The target was the lipid/polyisoprenoid-binding YceI-like domain-containing protein from Campylobacterota.

Target sequence: MKKTIMIFVMATAVLFAYEPTNVSVKFTAFKTPSKAGVSGGFDAIELSGKKEAKNVQEMLEGLKANINTGSVNSAHKERDEKLVNAFFNVQSNALIEAQIVSVKEAMLVVKITMNHQSIEVPMHYKVNDNFVQANGYIDLADFKMIPSLQEINKACYDLHEGKTWQDVAIEFSVTYQ

Starting minibinder sequence: MARITREEYEEAARAAREIFPEHFAQGDHDAFLRRVRENPEKFPASLRAFYRYYRELRRELARQ

The two are predicted to dock like this:
């Protein structure tokens, strides 16, 4: 008769809980025929995602940000007012939604919803100690936002030398614990 | 704007094969850039967005 040997090995599972603690977004718009860059971000971003992910990739998958465009911050109050009044509000873009829908080894795909258009944007990302940084580009025409681009170009005509570009560089960083 | 290393450029190219395998034949990144540049309307918006990023990496690398 076989006797059950009860060796109760208490396996200590080390819980690696990867949780996003902060997000920042940076955009760089381009002006003048020489394509001079102007950068800004947003102060009000609502982040939602997993509380206990096993690794960085799992933490990023499905991570969602709701961005209040009224919180735009380019470190220049007058420019921020123009961005709200002569760009974001022109087509009633009070909210930008961004959700990571795919994560690969060095690229992730963000579904950006703005102006009732959803565009999947591949972004190159890198993981550093306690944060992730991703970079990519969008074209405002893909969001049907050329009217908004034209209005900001008019509002800033002299400063932009009559040219504002539809390409926008985008970047985000996610800090995690 | 931070400098881009050749390693970062090549990493982006490898990652593109993971996302767009049907558009990235073995190793010919110049053919990809040319195809999108010449006929952008034939490509989905997601691939055009990646093309813009990849083009900027290449331009930055060439300036170094």
């Amino acid at each position: 008769m076989k006797k059950t040997i009860m060796i109760f090995v208490m396996a200590t599972a080390v819980l690696f809980a990867y949780e996003p603690t902060n997000v920042s977004v940076k955009f760089t718009a381009f002006k003048t025929p020489s394509k001079a860059g102007v950068s800004g971000g947003f102060d009000a971003i609502e982040l939602s995602g997993k509380k206990e992910a096993k690794n960085v990739q799992e933490m990023l998958e499905g991570l969602k940000a709701n961005i209040n465009t009224g919180s735009v911050n380019s470190a220049h109050k007058e420019r921020d007012e123009k961005l709200v009044n002569a760009f974001f509000n022109v087509q009633s873009n009070a909210l930008i939604e961004a959700q990571i829908v795919s994560v690969k080894e060095a690229m992730l795909v963000v579904k950006i919803t703005m102006n009732h258009q959803s565009i999947e944007v591949p972004m190159h990302y890198k993981v550093n100690d306690n944060f992730v940084q991703a970079n990519g580009y969008i074209d405002l025409a893909d969001f049907k936002m050329i009217p908004s681009l034209q209005e900001i170009n008019k509002a800033c005509y002299d400063l932009h030398e009559g040219k504002t570009w539809q390409d926008v560089a985008i970047e985000f960083s996610v800090t995690y614990q | 704007m931070a400098r881009i290393t050749r390693e970062e450029y090549e990493e982006a190219a490898r990652a593109a094969r993971e996302i767009f395998p049907e558009h990235f034949a073995q190793g010919d990144h110049d053919a990809f850039l040319r195809r999108v540049r010449e006929n952008p309307e034939k490509f989905p918006a997601s691939l055009r967005a990646f093309y813009r990023y990849y083009r900027e990496l290449r331009r930055e690398l060439a300036r170094q």

All structures and changes in binding described here were predicted by computation, and none was measured.

## Trial 1: Y53L

With Y53L, in the binder's third helix, the modelled interaction got much stronger than in the starting design. Tyr53 had hydrogen-bonded to the target's His124 and lain across Asn135, Gly136 and Tyr137. Leucine gave up that bond, stayed against the target's His124 and Tyr137, and exchanged Asn135 and Gly136 for Met107 and Met123. A compact aliphatic side chain probably fitted this partly hydrophobic strand surface better than a rigid ring. The variant became the incumbent.

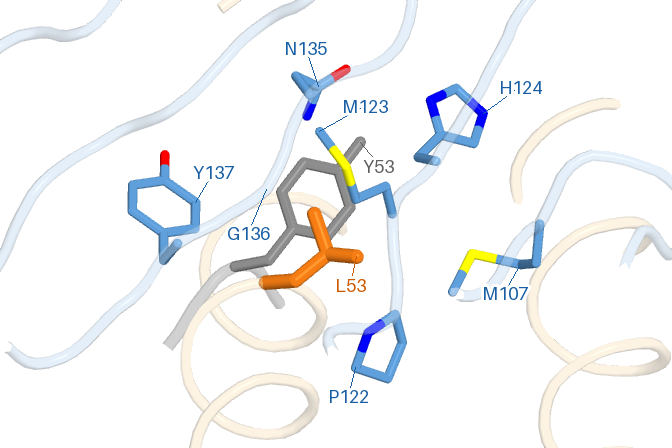
Y53L, with the old side chain in gray, the new one in orange and target residues, including Met107, Met123, His124 and Tyr137, in blue. Only one of the repeated predictions is pictured each time, with dashes for its possible hydrogen bonds; some don't hold up in repeat predictions, and the text doesn't count them.

## Trial 2: A12V

A12V, in the first helix, gave a design expected to be a stronger binder than the incumbent. Alanine had touched the target's Met107, while valine reached His124 as well. The binder's Ile19 also came against target Met107, although its Leu57 lost touch with His124. Valine's extra methyl groups plausibly filled space over the patch that binder Leu53 already used. The swap was carried forward.

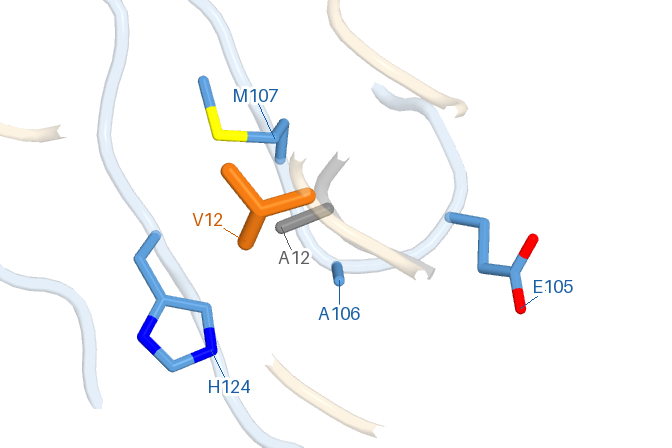
A12V beside the target's Glu105, Ala106, Met107 and His124.

## Trial 3: E56D

Shortening an acidic side chain in the third helix, E56D, left the modelled interaction about the same. Glutamate had rested against the target's Tyr137, and aspartate held that contact while adding a hydrogen bond to it. Such a bond may gain little when both partners could otherwise bond to water. The incumbent stayed.

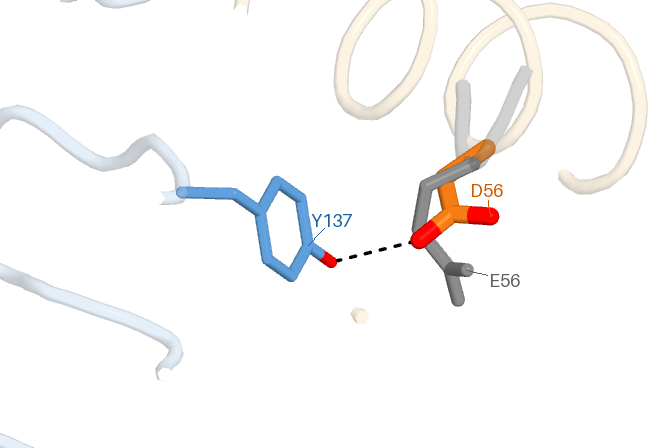
E56D next to the target's Tyr137.

## Trial 4: I19R

The first-helix swap I19R scored about level with the incumbent in predicted binding. Isoleucine had touched the target's Lys104, Met107 and Val109. Arginine retained only Val109 of these, but formed a salt bridge with the target's Glu120. The new charge pair may have roughly repaid the lost nonpolar contact. The swap was not kept.

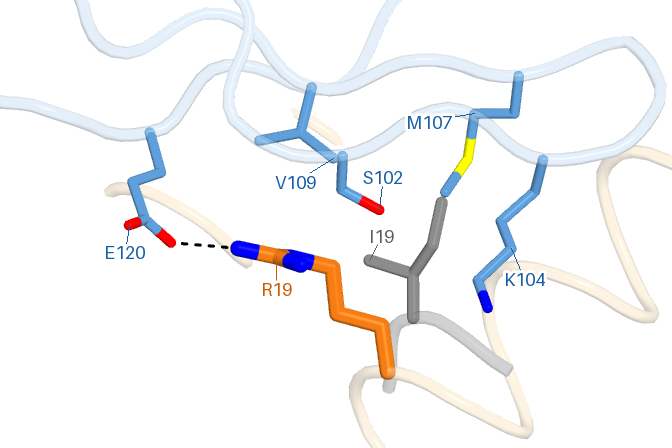
I19R among the target's Lys104, Met107, Val109 and Glu120.

## Trial 5: Q26E+A49S

Q26E+A49S, in a loop and the third helix respectively, made no appreciable difference to predicted binding. Neither glutamine nor glutamate at binder position 26 had lasting contact with the target. The binder's Ala49 had only grazed the target's Val121, Pro122 and Tyr137, whereas serine hydrogen-bonded to the Tyr137 backbone. Meanwhile binder Ile19 slipped off target Met107, which might have offset any gain. Neither swap went forward.

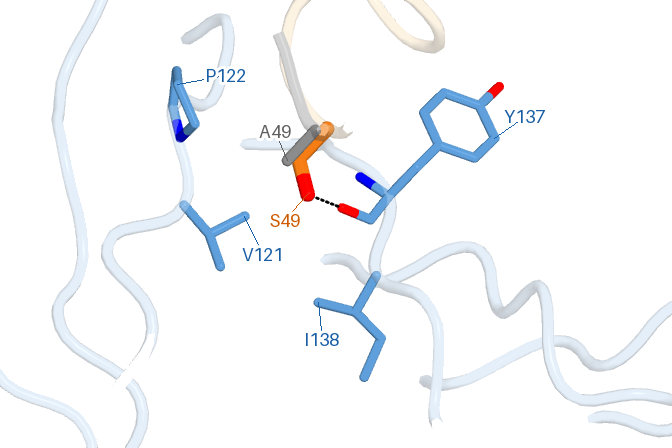
A49S near the target's Val121, Pro122, Tyr137 and Ile138.

## Trial 6: A49P

With A49P at the same third-helix position, the modelled interaction got weaker. Like alanine, proline only skimmed the target, now along Ile119 to Pro122 and no longer at Tyr137. Contacts shifted elsewhere too, with the binder's Ile19 leaving the target's Lys104 and Met107. Proline lacks an amide hydrogen and constrains the backbone, so it may have disturbed how the helix sat in a way that alanine and serine did not. The incumbent kept its alanine.

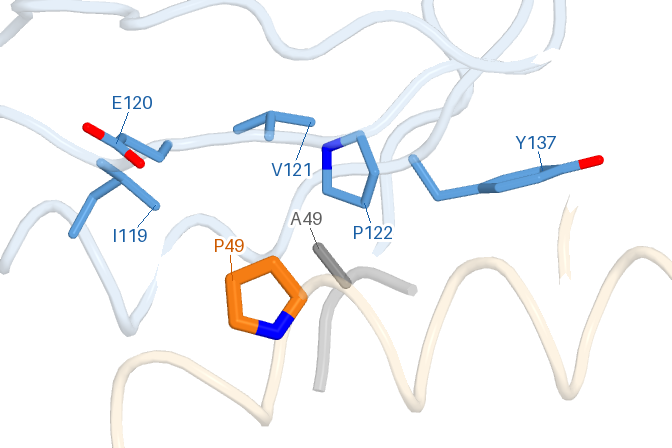
A49P with the target's Ile119, Glu120, Val121, Pro122 and Tyr137.

## Trial 7: R3P+E11A

The pair R3P+E11A scored above the incumbent in predicted binding. In the binder's opening loop, position 3 made a backbone hydrogen bond to the target's Lys126 whether it was arginine or proline. In the first helix, Glu11 had sat close to the target's similarly charged Glu105, and alanine preserved the contact without the charge. The binder's Met1 also settled against the target's Lys126, Gln133 and Ala134.

Relief of repulsion and a stiffer, better-seated loop were both plausible explanations, but neither swap was tried alone, so the credit could not be divided. Both joined the incumbent.

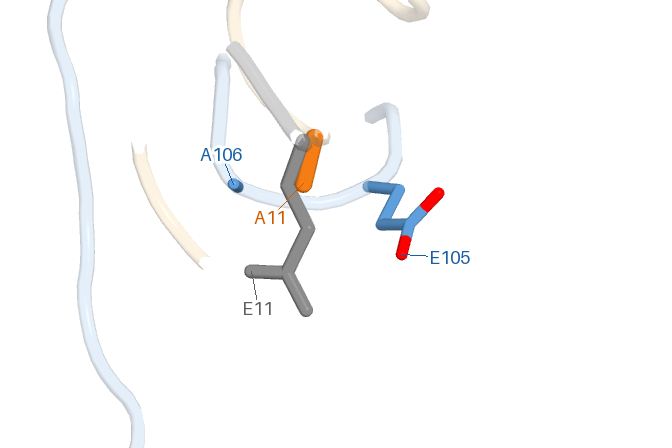
E11A beside the target's Glu105 and Ala106.

## Trial 8: I19R

On the updated incumbent, I19R was expected to give neither a stronger nor a weaker binder. Arginine again let go of the target's Lys104 and Met107, stayed on Val109 and paired with Glu120. The binder's Arg52 gained a salt bridge to target Asp139, while its opening loop lost some contacts. The exchanges appeared to balance, and isoleucine remained.

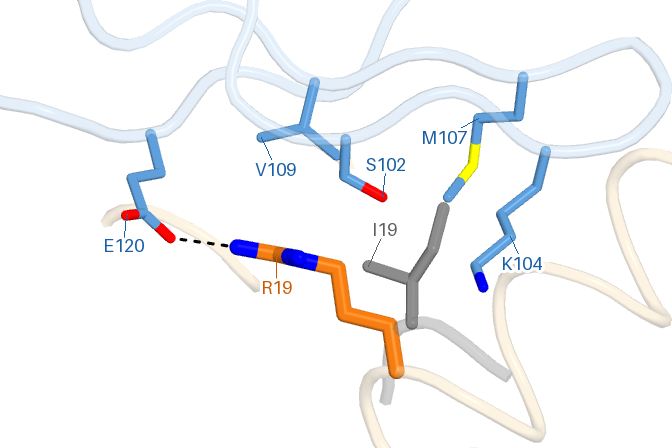
I19R with the target's Lys104, Met107, Val109 and Glu120.

## Trial 9: I19R+S46G

Combining that swap with a third-helix change, I19R+S46G, left the modelled interaction essentially unchanged. Arginine made the same trade of nonpolar contact for a salt bridge to the target's Glu120. The binder's Ser46 had leaned on that glutamate and hydrogen-bonded to its backbone, while glycine merely brushed the target's Ile119, Glu120 and Pro122. The serine's bond therefore seemed dispensable, at least with arginine present. The pair was set aside.

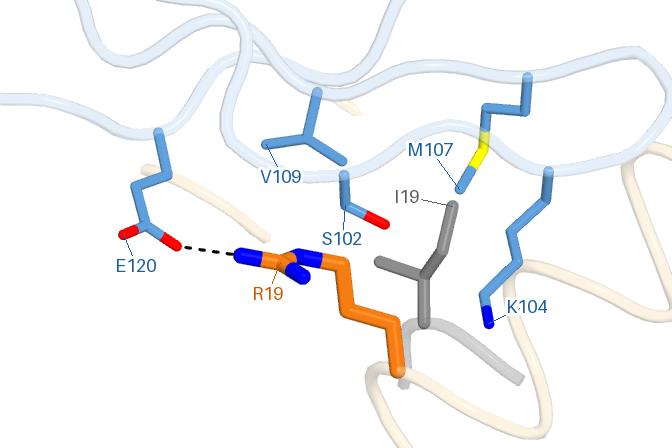
I19R near the target's Lys104, Met107, Val109 and Glu120.

## Trial 10: I19L

I19L scored on a par with the incumbent in the prediction. Leucine covered the target's Lys104, Met107 and Val109 just as isoleucine had, and no other contacts changed. This part of the surface seemed indifferent to where the side chain branched, and the incumbent stood.

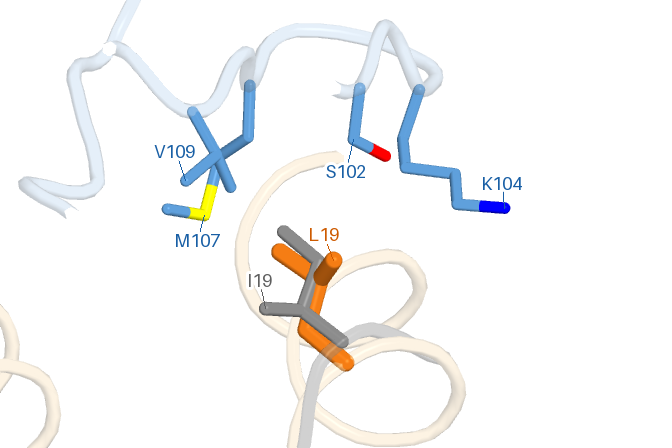
I19L against the target's Lys104, Met107 and Val109.

## Trial 11: R17Q

After R17Q, in the first helix, predicted binding was much as before. Neither arginine nor glutamine engaged the target in any sustained way, so removing the positive charge presumably had little bearing on the interface. The swap was not adopted.

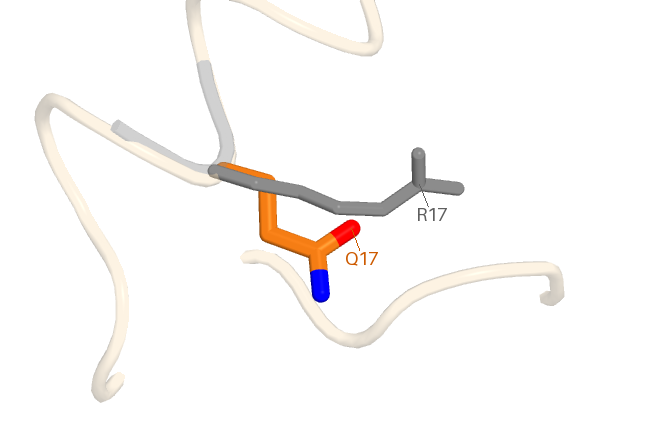
R17Q, with no target residue close enough to be drawn.

## Trial 12: L53F

L53F, in the third helix, produced a design expected to be a much weaker binder than the incumbent. Leucine had nestled against the target's Met123, His124 and Tyr137. Phenylalanine lost Tyr137 and picked up Met107 and Pro122, and the binder's Met1 came away from the target's Lys126, Gln133 and Ala134. Since tyrosine had also fared far worse than leucine here, the likely difficulty was the bulk and flatness of the ring, with or without a hydroxyl. Leucine was retained.

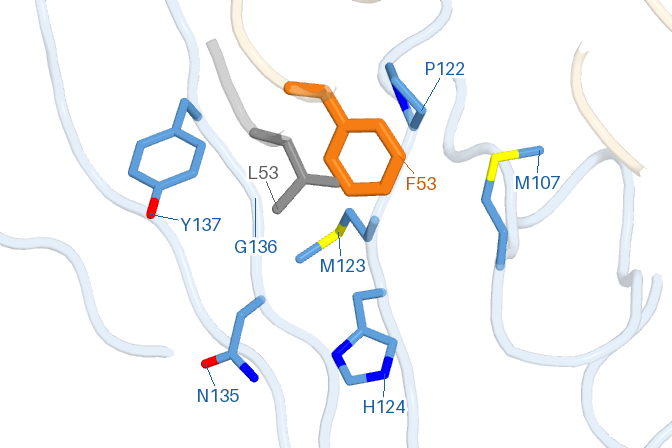
L53F among the target's Met107, Pro122, Met123, His124 and Tyr137.

## Trial 13: E8W+R52L

E8W+R52L, spanning the first and third helices, scored far below the incumbent in predicted binding. The binder's Glu8 had formed a salt bridge with the target's Lys126. Tryptophan instead spread over the target's His124, Tyr125 and Lys126 and hydrogen-bonded to the Tyr125 backbone. At binder position 52, leucine still touched the target's Tyr137 and Asp167 but could not reproduce arginine's salt bridge to the latter. The binder's Met1 also lost much of its footing.

The missing charge pairs could have caused the drop, as could crowding of the opening loop by tryptophan, but neither swap could be blamed individually. Both were dropped.

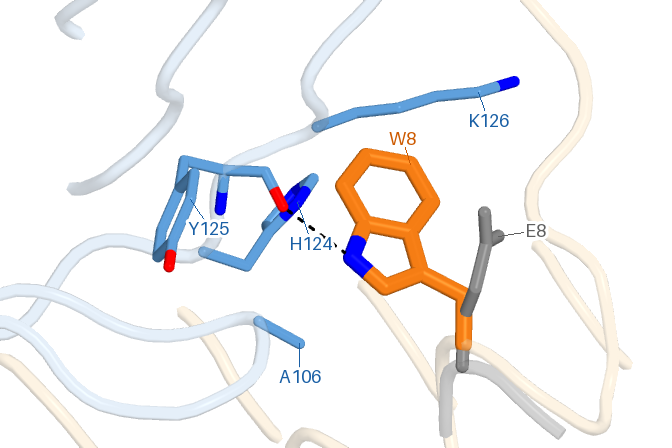
E8W beside the target's Ala106, His124, Tyr125 and Lys126.

## Trial 14: A49S

With A49S alone, the modelled interaction held about steady. Serine once more replaced alanine's glancing contacts with a hydrogen bond to the backbone of the target's Tyr137, and binder Ile19 again parted from target Met107. That loss, or the cost of taking a hydroxyl out of water, may have cancelled the bond's benefit. The incumbent was unchanged.

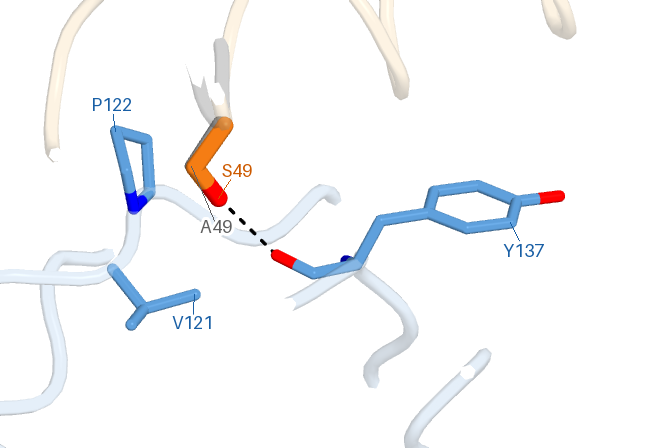
A49S near the target's Val121, Pro122 and Tyr137.

## Trial 15: A49S+E56D

The third-helix pair A49S+E56D was expected to bind about as well as the incumbent. Serine bonded to the backbone of the target's Tyr137 and aspartate also hydrogen-bonded to that residue, which neither alanine nor glutamate had done. The binder's Arg48 added a salt bridge to target Asp139. The contacts did not explain why these additions brought no gain, and the pair was not kept.

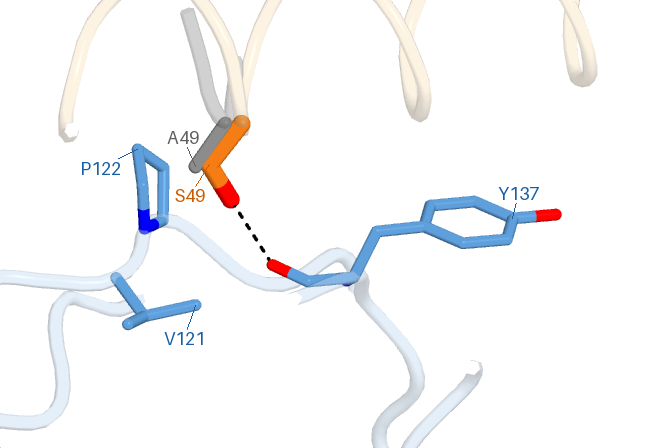
A49S with the target's Val121, Pro122 and Tyr137.

## Trial 16: E56D

E56D by itself scored roughly even with the incumbent in the prediction. Aspartate maintained glutamate's contact with the target's Tyr137 and added the hydrogen bond, this time with no changes elsewhere. That suggested the bond itself was worth little, and glutamate stayed.

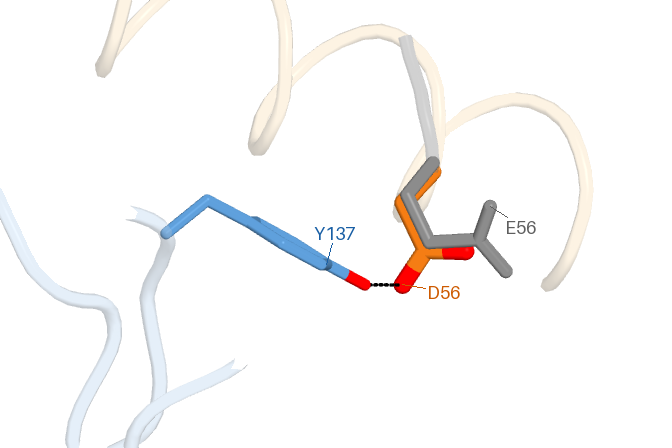
E56D alongside the target's Tyr137.

## The resulting design

The best design carried R3P+E11A+A12V+Y53L. It was expected to be a much stronger binder than the starting design, and its interface was predicted with confidence.

Final sequence: MAPITREEYEAVARAAREIFPEHFAQGDHDAFLRRVRENPEKFPASLRAFYRLYRELRRELARQ

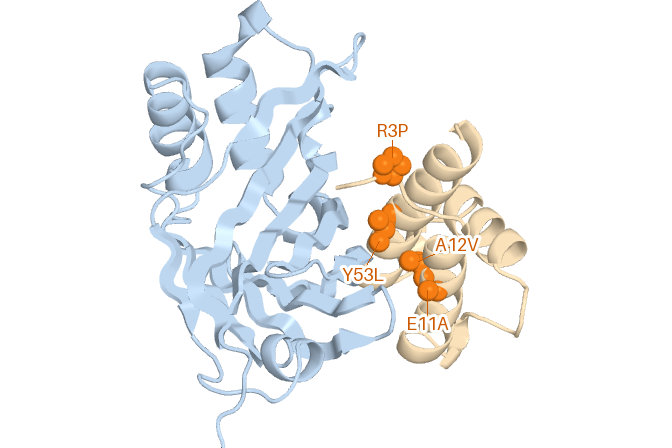
The whole final complex, with the target in pale blue, the binder in pale orange and the side chains that differ from the start as orange spheres.

## What the target favored

The predictions favored a binder that laid its first and third helices against the target's strands, with medium-sized aliphatic side chains over Met107, Met123, His124 and Tyr137. Leucine at binder position 53 was the clearest preference, and valine did better than alanine at 12. The binder's Phe20 and Phe50 extended the nonpolar contact to target Pro122, though neither was varied. Binder position 19 was permissive, accepting isoleucine, leucine or arginine about equally.

Around that centre, the favored design matched the target's charges, pairing binder Glu8 with target Lys126 and binder Arg52 with target Asp167. It also had a neutral alanine at 11, facing target Glu105, and a proline at 3, in a loop lying along target Lys126. The evidence for these positions came only from paired swaps.

The predictions argued against an aromatic ring at binder position 53, proline at 49, and replacing the charges at 8 and 52 together with hydrophobic side chains. Extra hydrogen bonds to the target's Tyr137, and changes at positions that made no lasting contact, brought no appreciable predicted gain.